User: How does a small helical protein grip a sheet where greasy and aromatic side chains lie among acidic and basic ones? The target is small ribosomal subunit protein bS6 from the Microgenomates group, and the design is a 69-residue minibinder.

Target: MRDYELTLVISPDLGSEETKTLLTKIKKIVEEPKGKVTKTNEWGRKDLAYPIAKKQVGYFVLLEINLPEDQPKEIERKLKLEEGILRFLLVKAEKPASAKVKANKGGENVSQVFK

Starting binder: DEELKEYILSRPAYRRVIYLLGGPERVREETRRRMYRRNRERLRRLAREAREEGRDPTLEEVLRAMLPN

Predicted complex (target, then binder):
Amino acid sequence: MRDYELTLVISPDLGSEETKTLLTKIKKIVEEPKGKVTKTNEWGRKDLAYPIAKKQVGYFVLLEINLPEDQPKEIERKLKLEEGILRFLLVKAEKPASAKVKANKGGENVSQVFK
Amino acid sequence: DEELKEYILSRPAYRRVIYLLGGPERVREETRRRMYRRNRERLRRLAREAREEGRDPTLEEVLRAMLPN
């Protein structure tokens, strides 16, 4: 099991309900091989620097996830099948925000560190 | 000045955001430069802060600097 960051650029043509359905499906794709979504950060609609599939806007979501180390390629394959995902990037997470994270228990945000 | 620019442009987080903002690889260098120019003040501030703290900028920090809306 290892931590990863999954960043998604979702089609702006999806409505709020469709977007929530897609995110739920993505979380199930992560959970299917015994993965876990540990944090969800929805940045929302952002202007793209260059159009993707002729879209000028994307809906950005950043996920922190925990996966078996042999699963990232399979997750990527499944994500490529999703029509609502314009682009994604799955990378190994580096060490969490600070060296002080060792004493930190799950469930606590580091919001005080990143004001 | 040019040192801060080269620092931020070379960070993994910056390159990742440029990838996520789209475009074929052939235009990625142009996009990298254009987005820096559009967000020069915010990116220079981020670069200075990250260097003073001895850390790399995070993807979220770069996104915030480049996509303030």
């Amino acid at each position: 099991m290892r931590d990863y960051e999954l960043t998604l650029v979702i089609s702006p043509d999806l409505g709020s309900e469709e977007t929530k359905t897609l995110l739920t499906k993505i979380k199930k794709i992560v959970e299917e091989p015994k993965g876990k979504v540990t944090k969800t950060n929805e940045w929302g609609r952002k202007d793209l620097a260059y159009p993707i599939a002729k879209k000028q806007v994307g809906y950005f979501v950043l996920l922190e996830i925990n996966l078996p180390e042999d699963q990232p390629k399979e997750i990527e394959r499944k994500l490529k099948l999703e029509e609502g995902i314009l682009r994604f990037l799955l990378v190994k997470a580096e060490k969490p925000a600070s060296a002080k994270v060792k004493a930190n228990k799950g469930g606590e945000n580091v919001s005080q560190v990143f004001k | 000045d040019e040192e801060l620019k080269e620092y931020i442009l070379s960070r993994p987080a910056y390159r990742r955001v440029i990838y996520l903002l789209g475009g074929p690889e052939r235009v990625r260098e142009e996009t990298r430069r254009r987005m820096y120019r559009r967000n020069r003040e915010r990116l220079r501030r981020l670069a200075r802060e990250a260097r003073e703290e001895g850390r790399d900028p995070t993807l979220e920090e770069v996104l915030r600097a480049m996509l303030p809306n």

Reply: It has to cover nonpolar surface while accommodating the charged groups nearby, which are costly to take out of water without a partner. Every structure and binding outcome discussed here is computed, not measured. Each step is compared with the parent sequence, meaning the best design so far.

User: Does E60R reduce binding to the target?

Reply: No, predicted binding holds. In helix 4, the binder's Glu60 rests against target Trp43 and Leu62. Arginine gives up that packing for a salt bridge to target Glu64, apparently an even trade. The parent sequence stays.

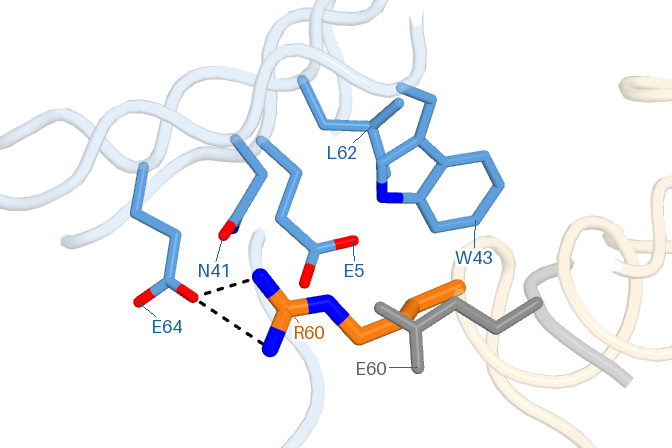
E60R near target Trp43, Leu62 and Glu64, with the old side chain gray, the new one orange and target residues blue. Throughout, dashed lines are the polar contacts of just the one model drawn; the text counts only contacts that most of the models share.

User: Is L20A+L21H an improvement or a regression?

Reply: A predicted regression, so it is dropped. In helix 2, binder Leu20 covers target Thr7 and Val9, while binder Leu21 makes backbone hydrogen bonds to target Ala49 and Tyr50. The variant cannot be placed reliably. Lost hydrophobic bulk is a plausible cause, though neither mutation is isolated.

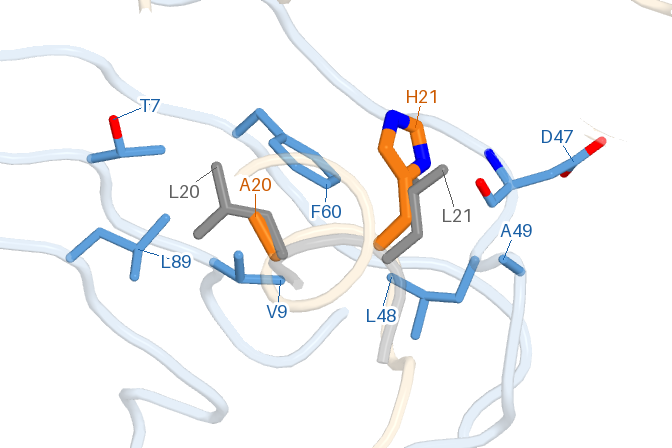
L20A+L21H near target Thr7, Val9, Ala49 and Phe60.

User: Which binds more tightly, L20E+L59R+R64K or the parent sequence?

Reply: The parent sequence, by a large predicted margin, and it stays. Besides the Leu20 contacts, the binder has Leu59 grazing target Thr7 and Arg64 lying against target Trp43. The variant has no dependable placement. Putting charges where leucines face the sheet probably costs too much desolvation, but the mutations cannot be separated.

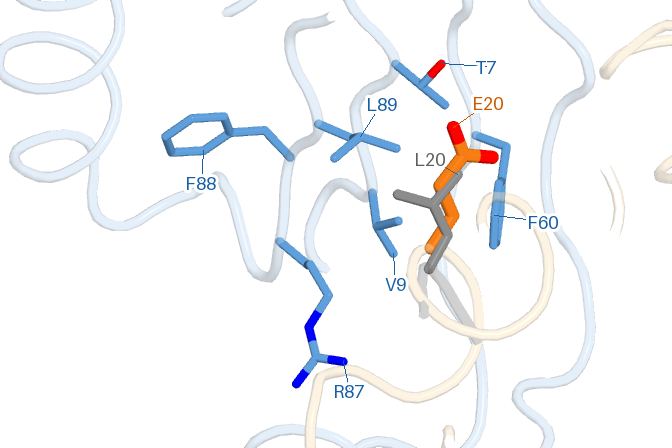
L20E, with the variant laid onto the earlier pose, near target Thr7, Val9 and Arg87.

User: Does R34Y strengthen or weaken the complex?

Reply: It does neither in the predictions, and is not kept. Binder Arg34, in helix 3, donates a hydrogen bond to the backbone of target Ala49. Tyrosine finds no lasting contact, which suggests that this bond contributes little here.

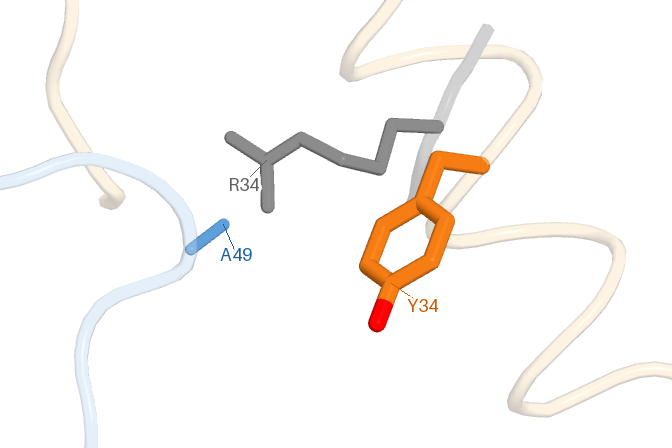
R34Y beside target Ala49.

User: Does Y19A tend to improve or spoil binding?

Reply: It tends to improve predicted binding, and joins the parent sequence. Binder Tyr19, in helix 2, leans on target Arg87 and Leu89. Alanine keeps the backbone hydrogen bond to Arg87 and meets target Val113 instead.

The binder also shifts: its Leu20 gains a backbone hydrogen bond to target Arg87, while its Leu21 loses those to target Ala49 and Tyr50. Removing the ring may let the helix settle more favorably.

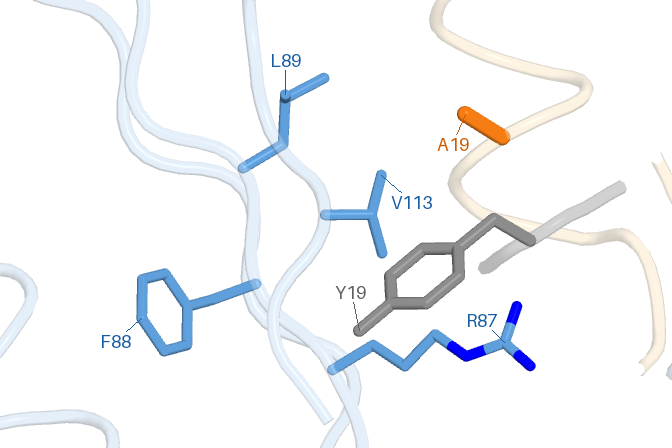
Y19A with target Arg87, Phe88, Leu89 and Val113.

User: What consequence does V17A+I18V have for binding?

Reply: Predicted binding becomes stronger, and both mutations are carried forward. Neither helix 2 position holds a steady target contact before or after, and the binder loses packing against target Ser111 and Val113. The contacts do not explain the gain.

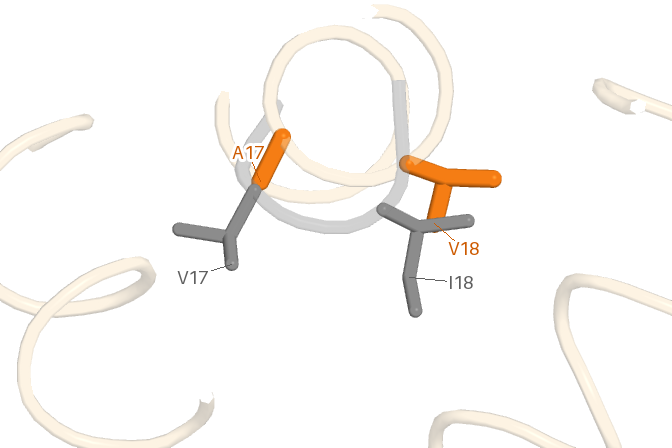
V17A+I18V, with no target residue close enough to draw.

User: Does G22Y+R34N+R64H reduce binding?

Reply: Yes, it reduces modelled binding and is set aside. Binder Gly22, in helix 2, only brushes target Tyr50 and Arg87, whereas tyrosine presses against Tyr50. Binder Asn34 loses the hydrogen bond that arginine now makes to that same Tyr50, and binder His64 retains contact with target Trp43. The lost bond or the added bulk could be responsible.

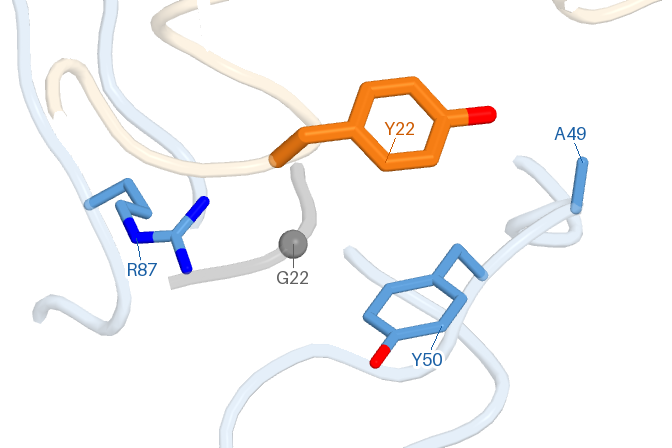
G22Y near target Ala49, Tyr50 and Arg87.

User: Is G22A+E60R an improvement or a regression?

Reply: A large predicted improvement, giving a new parent sequence. Binder Ala22 sets a methyl group against target Tyr50, and alanine generally suits a helix better than glycine. Binder Glu60 now sits near target Glu5 and Glu64, and arginine replaces that repulsion with salt bridges. It still lies against target Trp43 and Leu62, although near the like charge of target Lys39.

E60R alone is neutral in the starting design, so the gain may come from Ala22, from the arginine's changed surroundings, or from both.

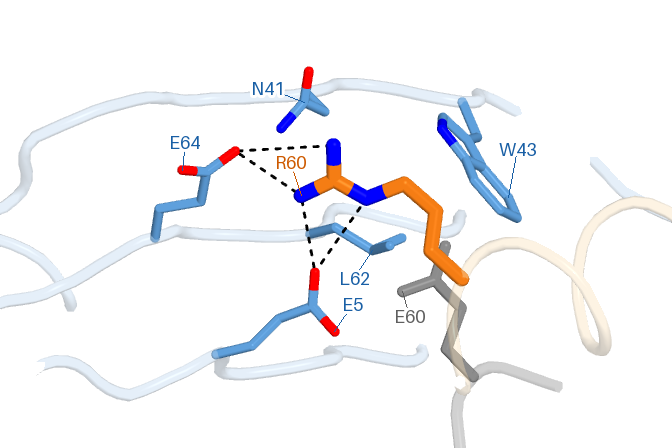
E60R among target Glu5, Trp43, Leu62 and Glu64.

User: Which binds more tightly, R16K+R26N+P68A or the parent sequence?

Reply: The parent sequence is predicted to, and is retained. In helix 2, binder Lys16 sits more closely on target Leu89 and Val91 than arginine does. In the binder's loops, however, Asn26 loses contact with target Tyr50, Ala68 loses a faint touch on target Lys46, and Asn69 loses its backbone hydrogen bond to that lysine. These losses may outweigh the added packing.

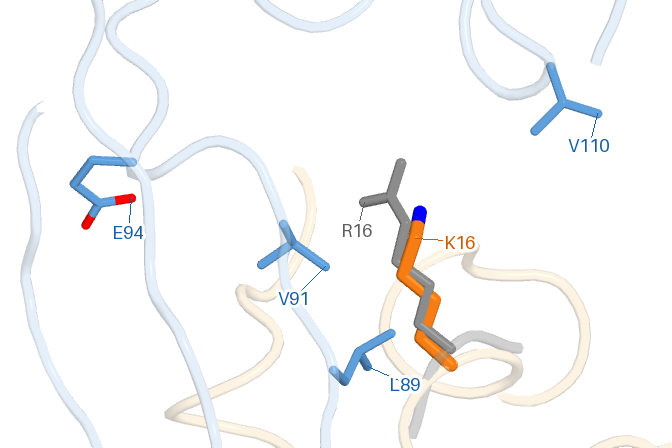
R16K near target Leu89, Val91 and Glu94.

User: Does G54I strengthen or weaken the complex?

Reply: It greatly weakens the predicted complex and is discarded. The binder's loop residue Gly54 forms a backbone hydrogen bond with target Ala99, and with isoleucine no trustworthy arrangement emerges. Glycine allows backbone angles that a branched residue resists, so the loop may depend on that freedom.

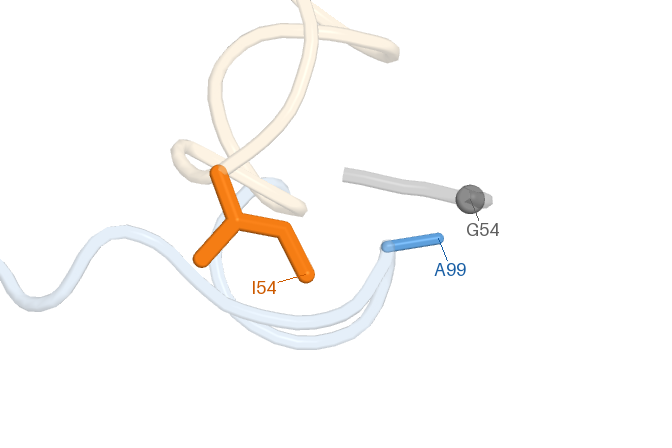
G54I, with the variant laid onto the earlier pose, beside target Ala99.

User: Does R60I tend to improve or spoil binding?

Reply: It tends to spoil computed binding, so binder Arg60 stays. Isoleucine touches target Glu5, Trp43, Leu62 and Glu64 but cannot form salt bridges. The binder moves, and its Asn69 loses the hydrogen bond to target Lys46. In this parent sequence, charge pairing seems to add something that packing alone cannot.

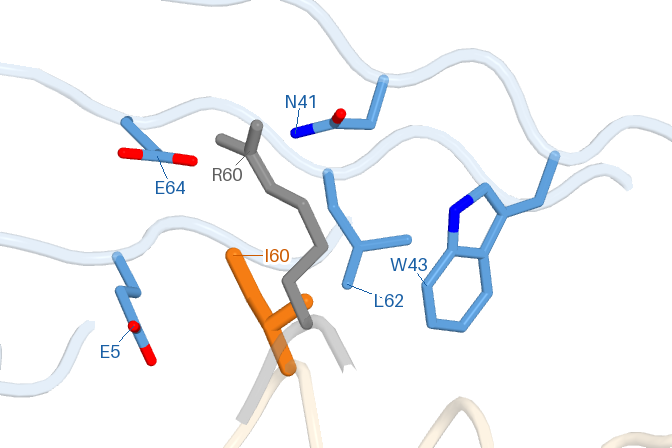
R60I among target Glu5, Trp43, Leu62 and Glu64.

User: What does A19F+A22M+P68A do to binding?

Reply: Predicted binding becomes much weaker, and nothing is kept. Binder Phe19 trades alanine's contact with target Val113 for a glancing one with target Arg87. Binder Met22 still meets target Tyr50, but the binder shifts, and its positions 68 and 69 lose their touch and hydrogen bond, respectively, with target Lys46. Larger side chains may unseat helix 2, though removing the proline could also matter.

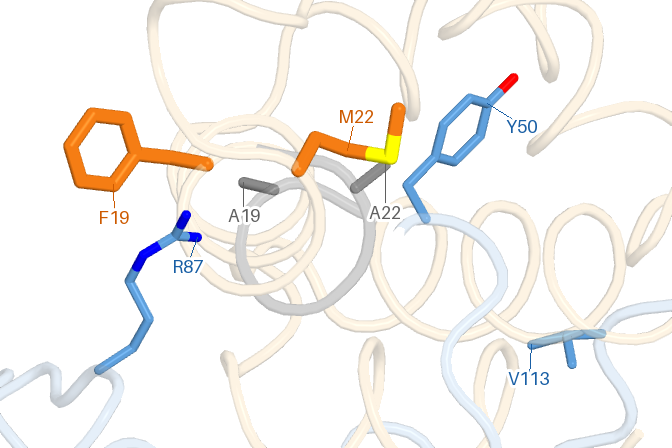
A19F+A22M near target Tyr50, Arg87 and Val113.

User: Does L63I+N69Y reduce binding?

Reply: Yes, predicted binding falls sharply, and the parent sequence stands. In helix 4, binder Ile63 keeps leucine's contact with target Trp43 and also reaches target Thr7. Binder Tyr69 only skims target Lys46, where asparagine has a backbone hydrogen bond, and the binder changes position. Either branching close to the helix backbone or a disturbed tail might be the cause.

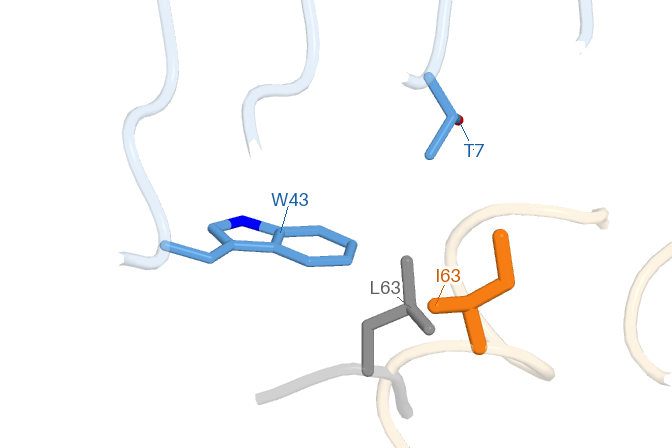
L63I beside target Thr7 and Trp43.

User: Is K5M+Y7W+R28D an improvement or a regression?

Reply: An improvement in the predictions, and all three enter the parent sequence. Binder positions 5 and 7 lie in helix 1 and position 28 in a loop, with no persistent target contact before or after. Binder Arg60 is no longer close to target Lys39, which may ease repulsion, but the contacts offer no direct explanation.

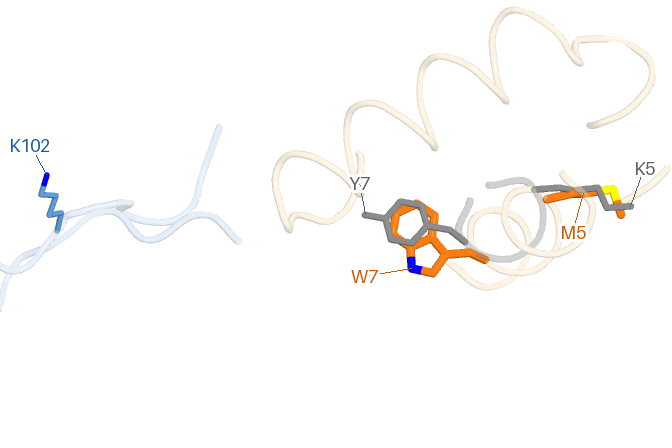
K5M+Y7W with target Lys102.

User: Which binds more tightly, A19K+E29A or the parent sequence?

Reply: The parent sequence is expected to, so it remains. Binder position 19 just grazes target Arg87 as either alanine or lysine, and position 29, in helix 3, engages the target in neither form. Lysine near arginine could be unfavorable, but the contacts leave the cause open.

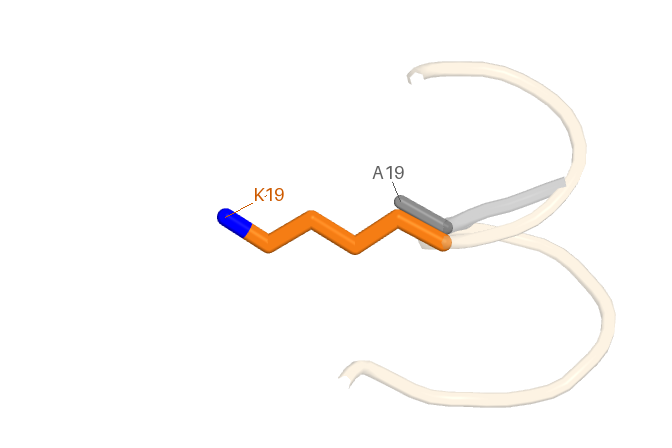
A19K, with no target residue near enough to draw.

User: Does A22M+M35F+E53Q strengthen or weaken the complex?

Reply: It weakens the modelled complex and is not adopted. Binder positions 22 and 35 lie against target Tyr50 before and after, while position 53, in helix 3 with position 35, makes no stable contact. Binder Arg16 gains packing with target Val91. Crowding around Tyr50 is possible, but these contacts do not establish it.

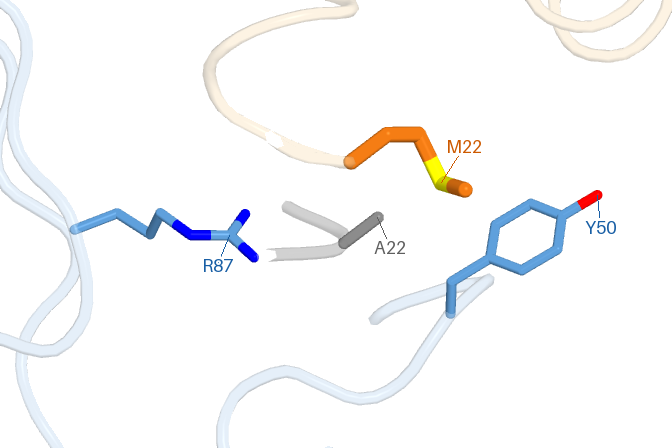
A22M beside target Tyr50 and Arg87.

User: Does R16F+R26F tend to improve or spoil binding?

Reply: It tends to spoil predicted binding, so both arginines stay. Binder Phe16 extends arginine's contact with target Leu89 to Val91, Val110 and Gln112, while binder Phe26 loses a light touch on target Tyr50. The broader packing brings no net benefit, and the reason is unclear.

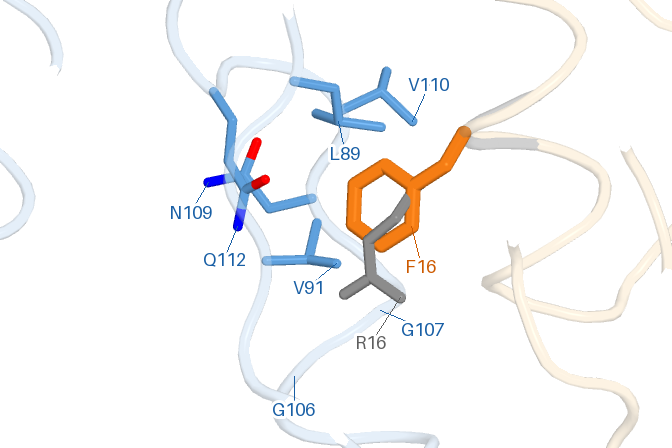
R16F, with the old binder laid onto the new pose, near target Leu89, Val91, Val110 and Gln112.

User: Which design comes out best overall?

Reply: The one carrying K5M+Y7W+V17A+I18V+Y19A+G22A+R28D+E60R. It is predicted to bind far better than the start, with a confidently modelled interface.

Final binder: DEELMEWILSRPAYRRAVALLAGPERVDEETRRRMYRRNRERLRRLAREAREEGRDPTLREVLRAMLPN

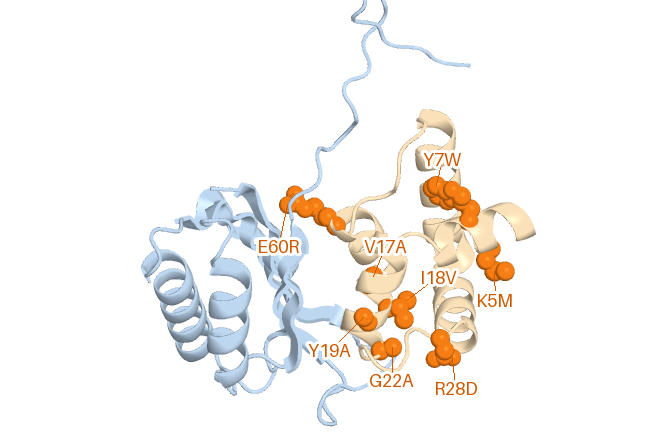
The whole final complex, with the target pale blue, the binder pale orange and side chains that differ from the start as orange spheres.

User: What does this target want from a binder?

Reply: The predictions favor a nonpolar center with matched polar groups around it. Binder Leu20 covers target Thr7, Val9, Arg87 and Phe88, binder Leu21 meets target Phe60, and both leucines form backbone hydrogen bonds to Arg87. Binder Leu59 covers target Leu89 and Val91, while the binder's Arg60, Leu63, Arg64 and Leu67 gather around target Trp43. Target Tyr50 receives packing from binder Ala22, Thr31 and Met35, plus a hydrogen bond from binder Arg34.

Single mutations give the clearest preferences in the binder: alanine over tyrosine at 19, glycine over isoleucine at 54, and arginine over isoleucine at 60, where it can pair with target Glu5 and Glu64. Combined mutations suggest, less surely, keeping position 22 small and preserving the tail beside target Lys46. The predictions favor avoiding charges in place of binder Leu20 and Leu59, and avoiding extra bulk on helix 2, even where it touches more of the target.